Antibody variants against a bacterial MmcQ-like protein

A loop histidine, grouped with leucines and a methionine, is the most distinctive residue of this largely helical site on a bacterial MmcQ-like protein.

Target sequence: MRDPIMAYCLSKKGALEDYPFGPLPVVMKVGGKMFALLTIADQKVSHISLKCDPVIAANLREQHEAVQPGYHLNKKHWNTVTIDGSLSEADLQDMIDHSYDLVLNTLPKAKRLAITQRLVSLDGEAT

Starting antibody Fv: VH: QVQLVQSGAEVKKPGASVKVSCKASGYTFTSYAMNWVRQAPRQGLEWMGMIRPRDGITRYAQKFKDRVTMTRDTSTSTVYMELSSLRSEDTAVYYCARQVNVTGRGKAFDYWGQGTLVTVSS VL: DIVMTQTPLSLSVTPGQPASISCRSSESLVGFLGNTKLYWYLHKPGQPPQLLIYLASNRASGVPDRFSGSGSGTDFTLKISRVEAEDVGVYYCMQNKQGLATFGGGTKVEIK

A model of the two together, with the target as the first chain:
Amino acid sequence: MRDPIMAYCLSKKGALEDYPFGPLPVVMKVGGKMFALLTIADQKVSHISLKCDPVIAANLREQHEAVQPGYHLNKKHWNTVTIDGSLSEADLQDMIDHSYDLVLNTLPKAKRLAITQRLVSLDGEAT
Amino acid sequence: QVQLVQSGAEVKKPGASVKVSCKASGYTFTSYAMNWVRQAPRQGLEWMGMIRPRDGITRYAQKFKDRVTMTRDTSTSTVYMELSSLRSEDTAVYYCARQVNVTGRGKAFDYWGQGTLVTVSS
Amino acid sequence: DIVMTQTPLSLSVTPGQPASISCRSSESLVGFLGNTKLYWYLHKPGQPPQLLIYLASNRASGVPDRFSGSGSGTDFTLKISRVEAEDVGVYYCMQNKQGLATFGGGTKVEIK
Repeated sequence: MRDPIMAYCLSKKGALEDYPFGPLPVVMKVGGKMFALLTIADQKVSHISLKCDPVIAANLREQHEAVQPGYHLNKKHWNTVTIDGSLSEADLQDMIDHSYDLVLNTLPKAKRLAITQRLVSLDGEAT
Repeated sequence: QVQLVQSGAEVKKPGASVKVSCKASGYTFTSYAMNWVRQAPRQGLEWMGMIRPRDGITRYAQKFKDRVTMTRDTSTSTVYMELSSLRSEDTAVYYCARQVNVTGRGKAFDYWGQGTLVTVSS
Repeated sequence: DIVMTQTPLSLSVTPGQPASISCRSSESLVGFLGNTKLYWYLHKPGQPPQLLIYLASNRASGVPDRFSGSGSGTDFTLKISRVEAEDVGVYYCMQNKQGLATFGGGTKVEIK
């Protein structure tokens, strides 16, 4: 049974797991760009690194000890989150969605449209 | 375009089960959660649960947890809601609704099926 | 569960006049990232429900600009600046903050 956090990352459209640094961390990519990095200990995700708007990232770090500057990542744009039970499943999913959306929006429009193909959204485009 | 087409009306006796289907088209089925919402006569909307089609993970409202089972068939882009041990108060229109959780729309229900009337009577 | 309370239970409105519907939640709907997990739906007779407003204040595609949503925290309002005959139906607020959605009891809007 896959870890729920890993399963949620892979549920995002166009999400692929990759191992560019060896067996760990597990890297989740969309359109060839990283949106999540997962560290596994004792067969569970122990940490997840996620892209975050810098203002939101700073606020989250102030409010939650589990949220720290990105480990070996750009510390302005990435948080590393310890999976210690202090953040709910819904909160983690929001952070994953946020990271995914930020990364998706950095892709060239053609690539973004190919990933989100046949957009039938509220406004006709998913970005 | 996006369509959610549900199975037809059902008439059931108390104690039976009903299985309602919802066939999705016009989008990538595995990328959006599907919710079930019902409305009994002269009542409001009542959320029953959701299923994530990619891996089949479900969450159910506490009221229905012991009686509802949601499943999906990715090869036909179809979700199913089965409600067992039916009672007269389960008479309702049952809707499937697609969840949007991409690009700042939050987790809204943006497209709904036409509804399936289930009548439970002796 | 987060309880959603709507007032009034019904409105009878002269065509062309404004309408205002209140929705209150038992706890804050401000999400982890600062967004408000509040949605409005209209259930017209003979049709499935339709999304009107998402994230408290954003109109869904195709929704006329006479509809507006406002509020934050626990107190929310849907306004219709000029009610038209096609606006008849039952309006519901919904929260989906914790992945366990709940609806308000509904507000029926009629033309008098």

All structures and binding outcomes here are computational estimates, and none has been measured. Antibody residues are marked HC (heavy chain) or LC (light chain), and unmarked residues are the target's. Numbering is sequential along each chain. Each trial alters the incumbent, the best design so far.

1. What happens with glutamate in place of LC Phe32 in CDR-L1 and tyrosine in place of LC Ala60 in CDR-L2? Result: The calculation strongly disfavors the pair. The phenylalanine lies against Leu60, His64, Leu87, Asp91 and Met95, while the alanine grazes Leu122. A carboxylate may suit that mostly nonpolar patch poorly, but the variant has no reliable model, and neither change is isolated.

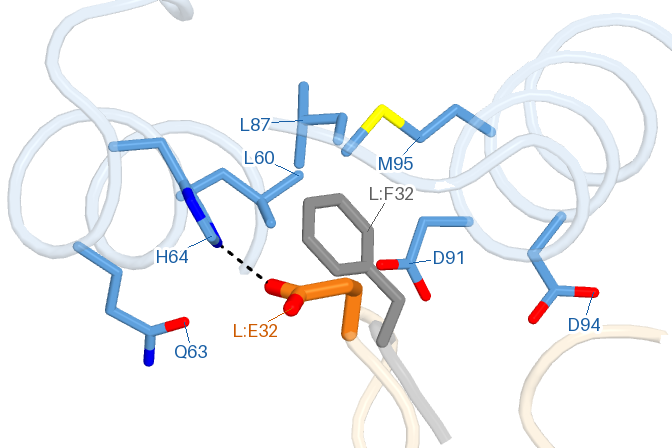
Glutamate (orange) in place of LC Phe32 (gray), with target residues including Leu60, His64 and Met95 in blue. Dashes in these pictures mark polar contacts in a single prediction; a bond that most other predictions lack is treated as absent in the text.

2. How about isoleucine in place of HC Arg105 in CDR-H3, with glutamate in place of LC Gly31 in CDR-L1? Result: This too is strongly disfavored. Isoleucine cannot reproduce arginine's hydrogen bond to the Glu125 backbone, and the glycine has no consistent contact to lose. With the variant's placement uncertain, either change could be responsible.

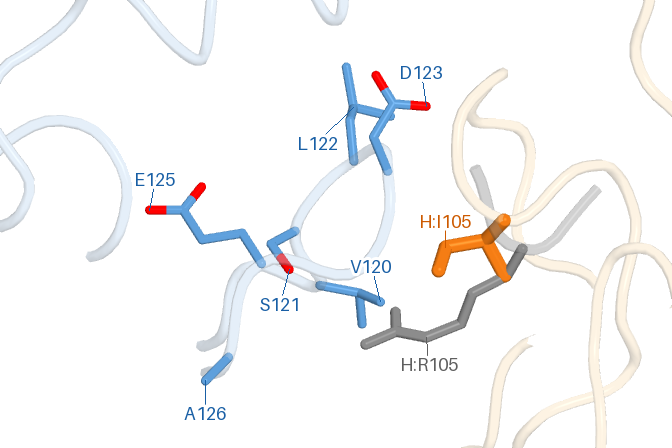
Isoleucine in place of HC Arg105, with Leu122, Asp123 and Glu125.

3. What does valine in place of HC Arg52 do in CDR-H2? Result: It is strongly disfavored. The arginine only brushes Ala7, Tyr8, Ser11 and Gln93, yet no dependable complex emerges with valine. Such light contacts do not explain so large a loss.

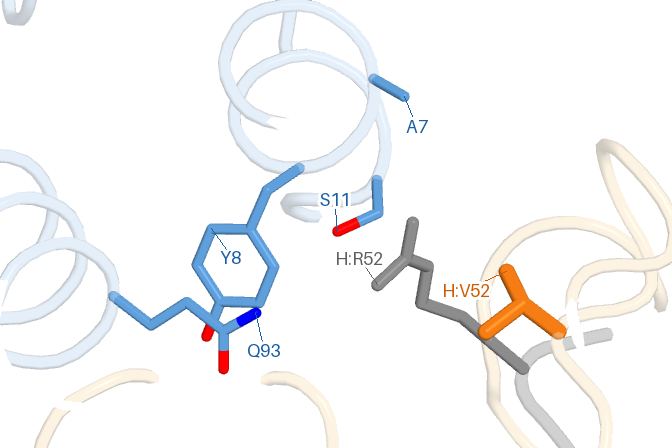
Valine in place of HC Arg52, with Ala7, Tyr8, Ser11 and Gln93.

4. What if isoleucine in place of HC Arg105 accompanies tryptophan in place of LC Phe32? Result: The calculation strongly disfavors this combination. The arginine that bonds to Glu125 is gone, and a larger ring might crowd the Leu60 and Met95 patch, though there is no trustworthy structure to confirm either cause.

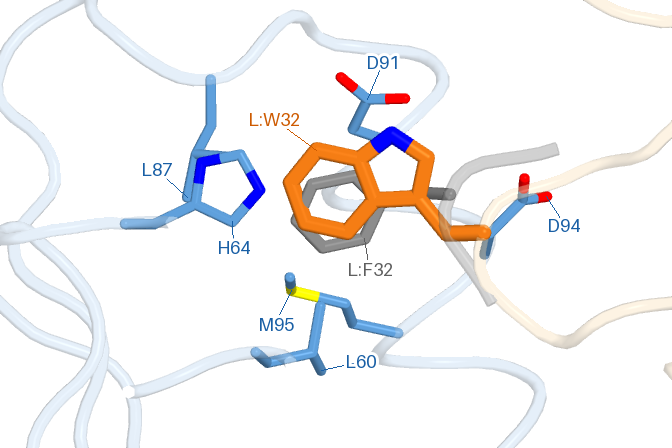
Tryptophan in place of LC Phe32, with Leu60, His64 and Met95.

5. How does serine in place of HC Lys107 fare in CDR-H3? Result: It is disfavored by a wide margin. Lysine just reaches Tyr8, Gln93 and Asp97, and the serine variant cannot be placed reliably. Length or positive charge near Asp97 may matter.

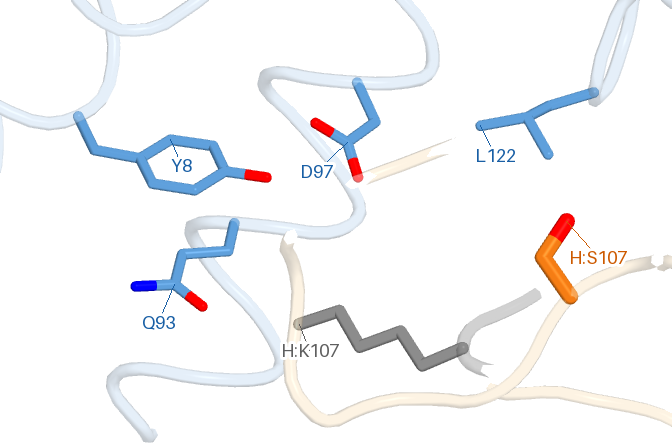
Serine in place of HC Lys107, with Tyr8, Gln93 and Asp97.

6. And glycine in place of HC Asn101, in the same loop? Result: The calculation strongly disfavors it. Asparagine makes only glancing contact with Lys12 and Asp97, and the variant's arrangement is uncertain, so the contacts leave this unexplained.

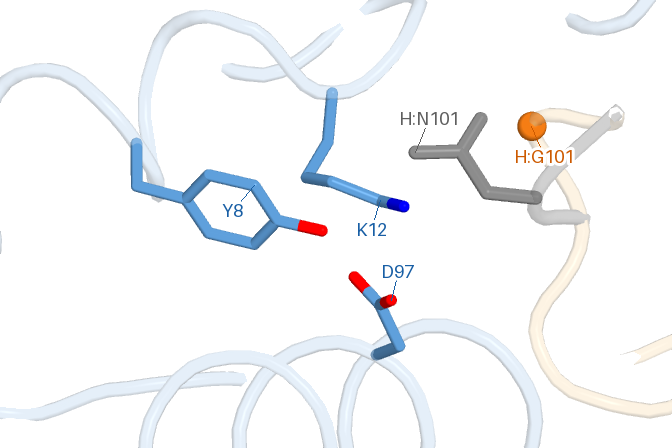
Glycine in place of HC Asn101, with Tyr8, Lys12 and Asp97.

7. What about arginine in place of HC Asn101 and phenylalanine in place of HC Val102? Result: Together they are strongly disfavored. The original residues skim Lys12, Asp97 and Asp101. Two bulky neighbors may be hard to accommodate, but no convincing complex is available to show it.

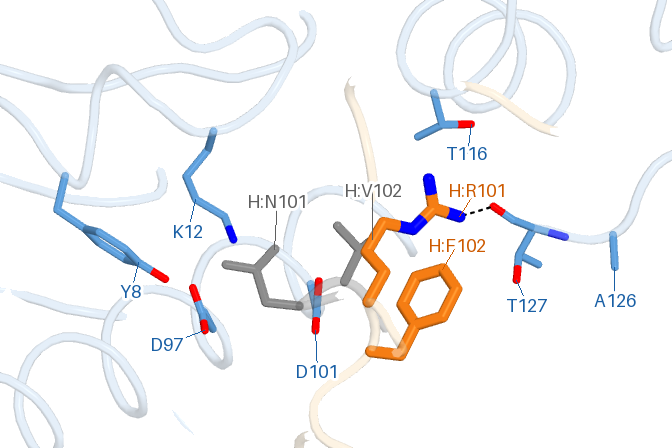
Arginine in place of HC Asn101 and phenylalanine in place of HC Val102, with Lys12, Asp97 and Asp101.

8. What follows from aspartate in place of HC Ser31 in CDR-H1? Result: The change is favored by the calculation and enters the incumbent. Like serine, aspartate rests against Lys13, and the antibody shifts position. Negative charge plausibly complements the lysine, although no salt bridge appears.

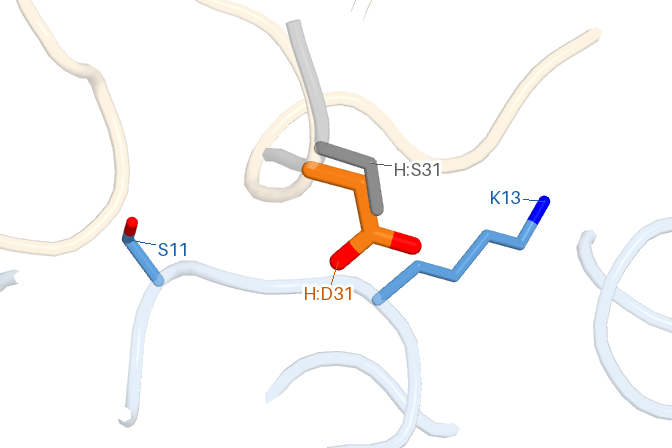
Aspartate in place of HC Ser31, with Ser11 and Lys13.

9. How does this incumbent respond to serine in place of HC Arg52? Result: Serine is disfavored. The arginine now leans on Ser11, whereas serine finds no lasting partner, perhaps for lack of reach. The antibody moves, and HC Asp31 loses its contact with Lys13.

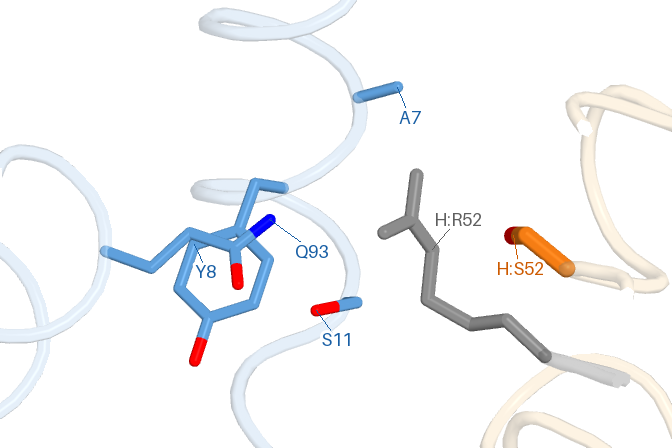
Serine in place of HC Arg52, with Tyr8, Ser11 and Gln93.

10. What of aspartate in place of HC Gly26 in CDR-H1, plus glycine in place of HC Arg52? Result: The calculation disfavors the pair. In the shifted complex, the first position loses faint contacts with Arg118 and Leu122, and the second loses Ser11. This fits a role for the arginine without isolating it.

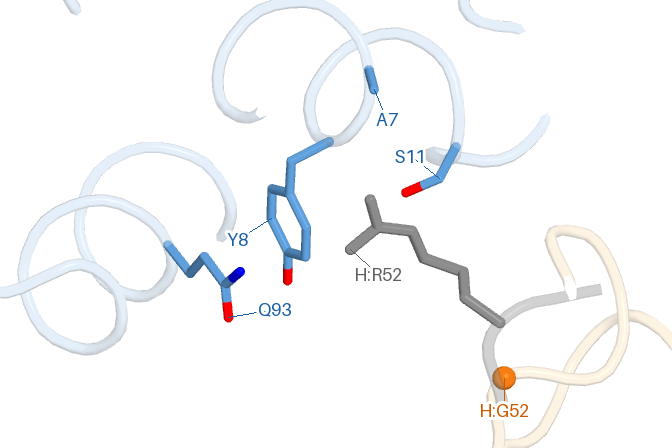
Glycine in place of HC Arg52, with Tyr8, Ser11 and Gln93.

11. What comes of alanine in place of HC Gly104 in CDR-H3 and histidine in place of LC Gln98 in CDR-L3? Result: The outcome is about level, and the incumbent stays. Glycine's backbone hydrogen bond to Asp101 and glutamine's bond to Ser88 give way to light contacts with Asp101 and Ala90. Those bonds seem dispensable here.

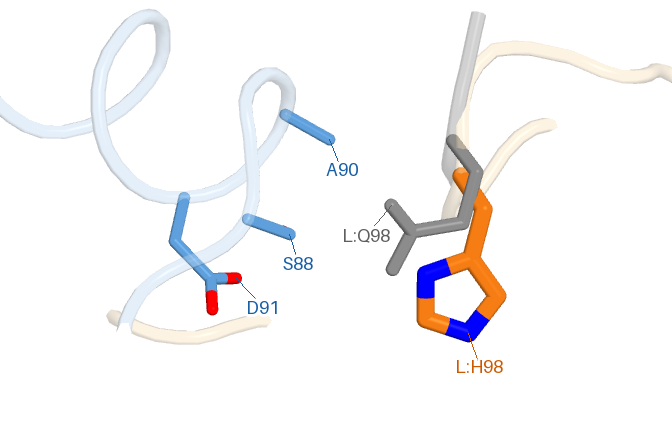
Histidine in place of LC Gln98, with Ser88, Ala90 and Asp91.

12. How does CDR-H2 take tyrosine in place of HC Arg52 and leucine in place of HC Arg54? Result: The combination is disfavored. Both arginines contact Ser11 beforehand; afterward, tyrosine hydrogen-bonds to Gln93 and leucine meets Ala7 and Leu10. The repositioned antibody gains other contacts, including HC Ile57 against Pro4, but HC Asp31 leaves Lys13 and HC Lys107 loses a salt bridge with Asp97. Those losses may outweigh the gains.

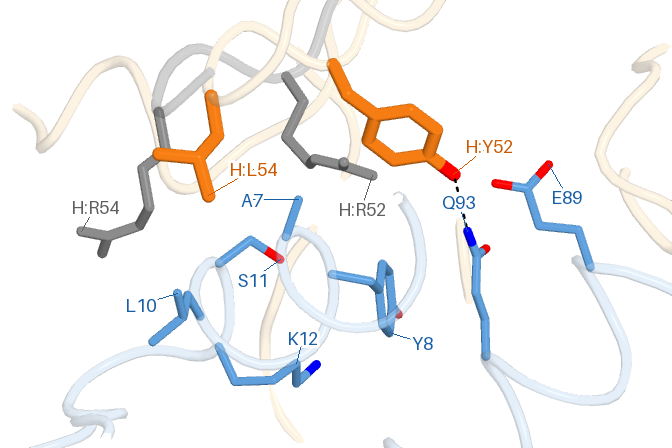
Tyrosine in place of HC Arg52 and leucine in place of HC Arg54, with Ala7, Leu10, Ser11 and Gln93.

13. And tryptophan in place of HC Arg52, with glycine in place of LC Gln98? Result: The calculation strongly disfavors them. The side chains contacting Ser11 and Ser88 are both replaced, and no reliable arrangement emerges. Earlier trials point toward the arginine's removal, though only by inference.

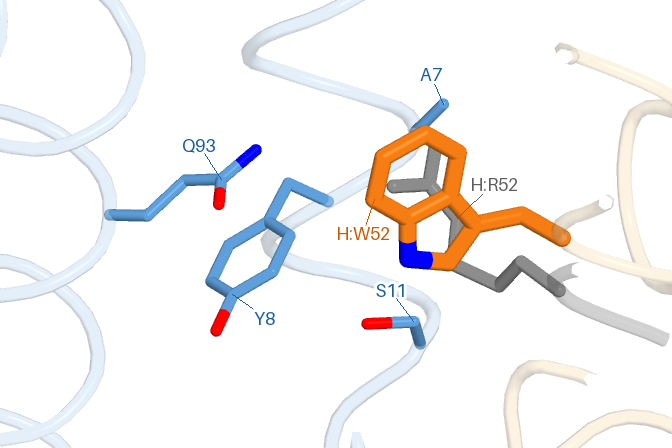
Tryptophan in place of HC Arg52, with Tyr8, Ser11 and Gln93.

14. What happens with phenylalanine in place of HC Arg54 and isoleucine in place of LC Phe32? Result: The pair is favored, and both changes carry forward. As the complex adjusts, the new phenylalanine covers Leu10 as well as Ser11. Isoleucine gives up Leu87 but keeps Leu60, His64, Asp91 and Met95. Better nonpolar fit at either position could be responsible.

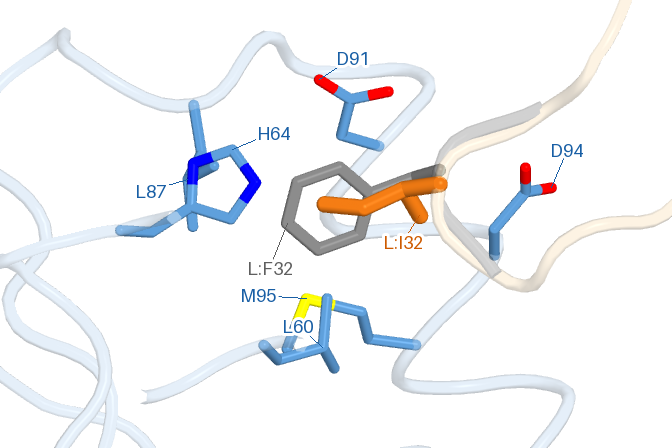
Isoleucine in place of LC Phe32, with Leu60, His64, Leu87 and Met95.

15. What does glycine in place of HC Asn101 do in this setting? Result: The calculation is roughly indifferent, so asparagine stays. Its hydrogen bond to Lys12 dwindles to a marginal contact with glycine. The same change is strongly disfavored in trial 6, so its cost evidently depends on the surrounding design.

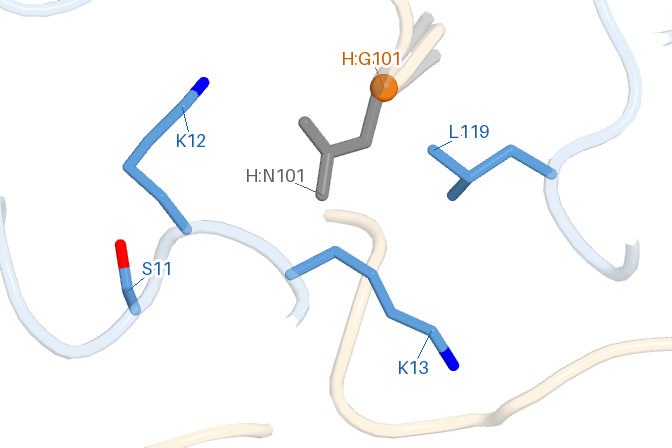
Glycine in place of HC Asn101, with Ser11, Lys12 and Lys13.

16. How about aspartate in place of HC Val102 and arginine in place of HC Lys107? Result: Favored by the calculation, this variant becomes the incumbent. Lysine hydrogen-bonds to Tyr8 and pairs with Asp97, whereas arginine's broad guanidinium forms salt bridges with both Asp94 and Asp97. Valine grazes Ser121, while aspartate sits near the like-charged Asp101. The antibody shifts, HC Thr103 gains hydrogen bonds to Asp101 and the His98 backbone, and HC Asn101 now bonds to Lys12 through its own backbone. These gains may offset the repulsion, but neither change earns separate credit.

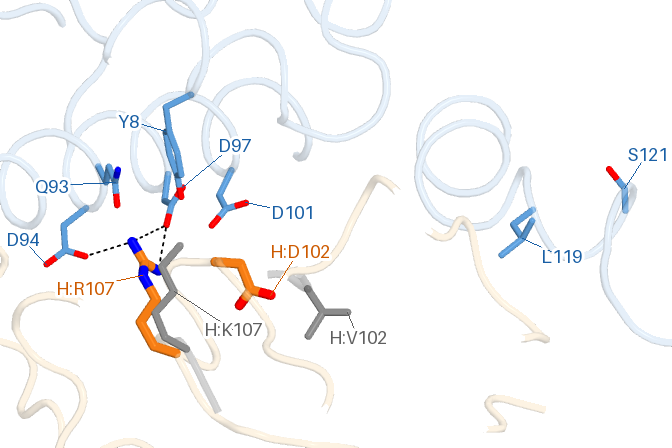
Aspartate in place of HC Val102 and arginine in place of HC Lys107, with Asp94, Asp97 and Asp101.

17. What does tryptophan in place of HC Phe54 do? Result: It is about even with the incumbent, which stays. The larger ring keeps Ser11 and trades Leu10 for Ala7 and Tyr8. Salt bridges form from HC Asp31 to Lys13 and HC Arg52 to Glu89, and HC Asp102 no longer crowds Asp101's charge. Why these apparent gains bring no advantage is unclear.

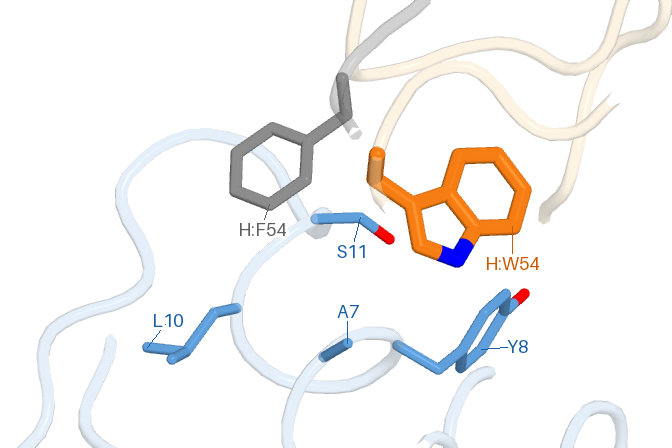
Tryptophan in place of HC Phe54, with Ala7, Tyr8, Leu10 and Ser11.

The best design overall comes from trial 16 and is strongly favored over the start, with a confidently predicted interface. It carries HC Asp31, HC Phe54, HC Asp102, HC Arg107 and LC Ile32.

Final sequence: VH: QVQLVQSGAEVKKPGASVKVSCKASGYTFTDYAMNWVRQAPRQGLEWMGMIRPFDGITRYAQKFKDRVTMTRDTSTSTVYMELSSLRSEDTAVYYCARQVNDTGRGRAFDYWGQGTLVTVSS VL: DIVMTQTPLSLSVTPGQPASISCRSSESLVGILGNTKLYWYLHKPGQPPQLLIYLASNRASGVPDRFSGSGSGTDFTLKISRVEAEDVGVYYCMQNKQGLATFGGGTKVEIK

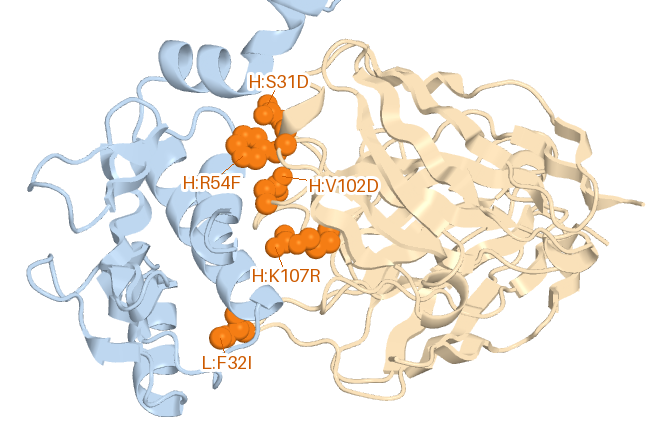
The final complex, with the target pale blue, the antibody pale orange and side chains that differ from the start as orange spheres.

What, then, does this target want? The predictions favor positive charge facing its acidic helix, with HC Arg107 at Asp94 and Asp97, accompanied by the unvaried LC Lys37 at Asp94 and HC Arg59 at Glu89. They favor acidic HC Asp31, which lies against Lys13 and ultimately pairs with Arg118. They also favor, as a pair, nonpolar LC Ile32 on the Leu60, His64 and Met95 patch and aromatic HC Phe54 beside Leu10 and Ser11. Polar HC Thr103 supplies hydrogen bonds to His98 and Asp101.

For predicted binding, avoid serine in the HC Arg107 position, and keep HC Arg52, since every variant lacking it is disfavored despite its modest contacts. Glutamate or tryptophan in the LC Ile32 position, isoleucine in place of HC Arg105, and bulky replacements at HC Asn101 and HC Asp102 also warrant caution, although each is tested only alongside another change.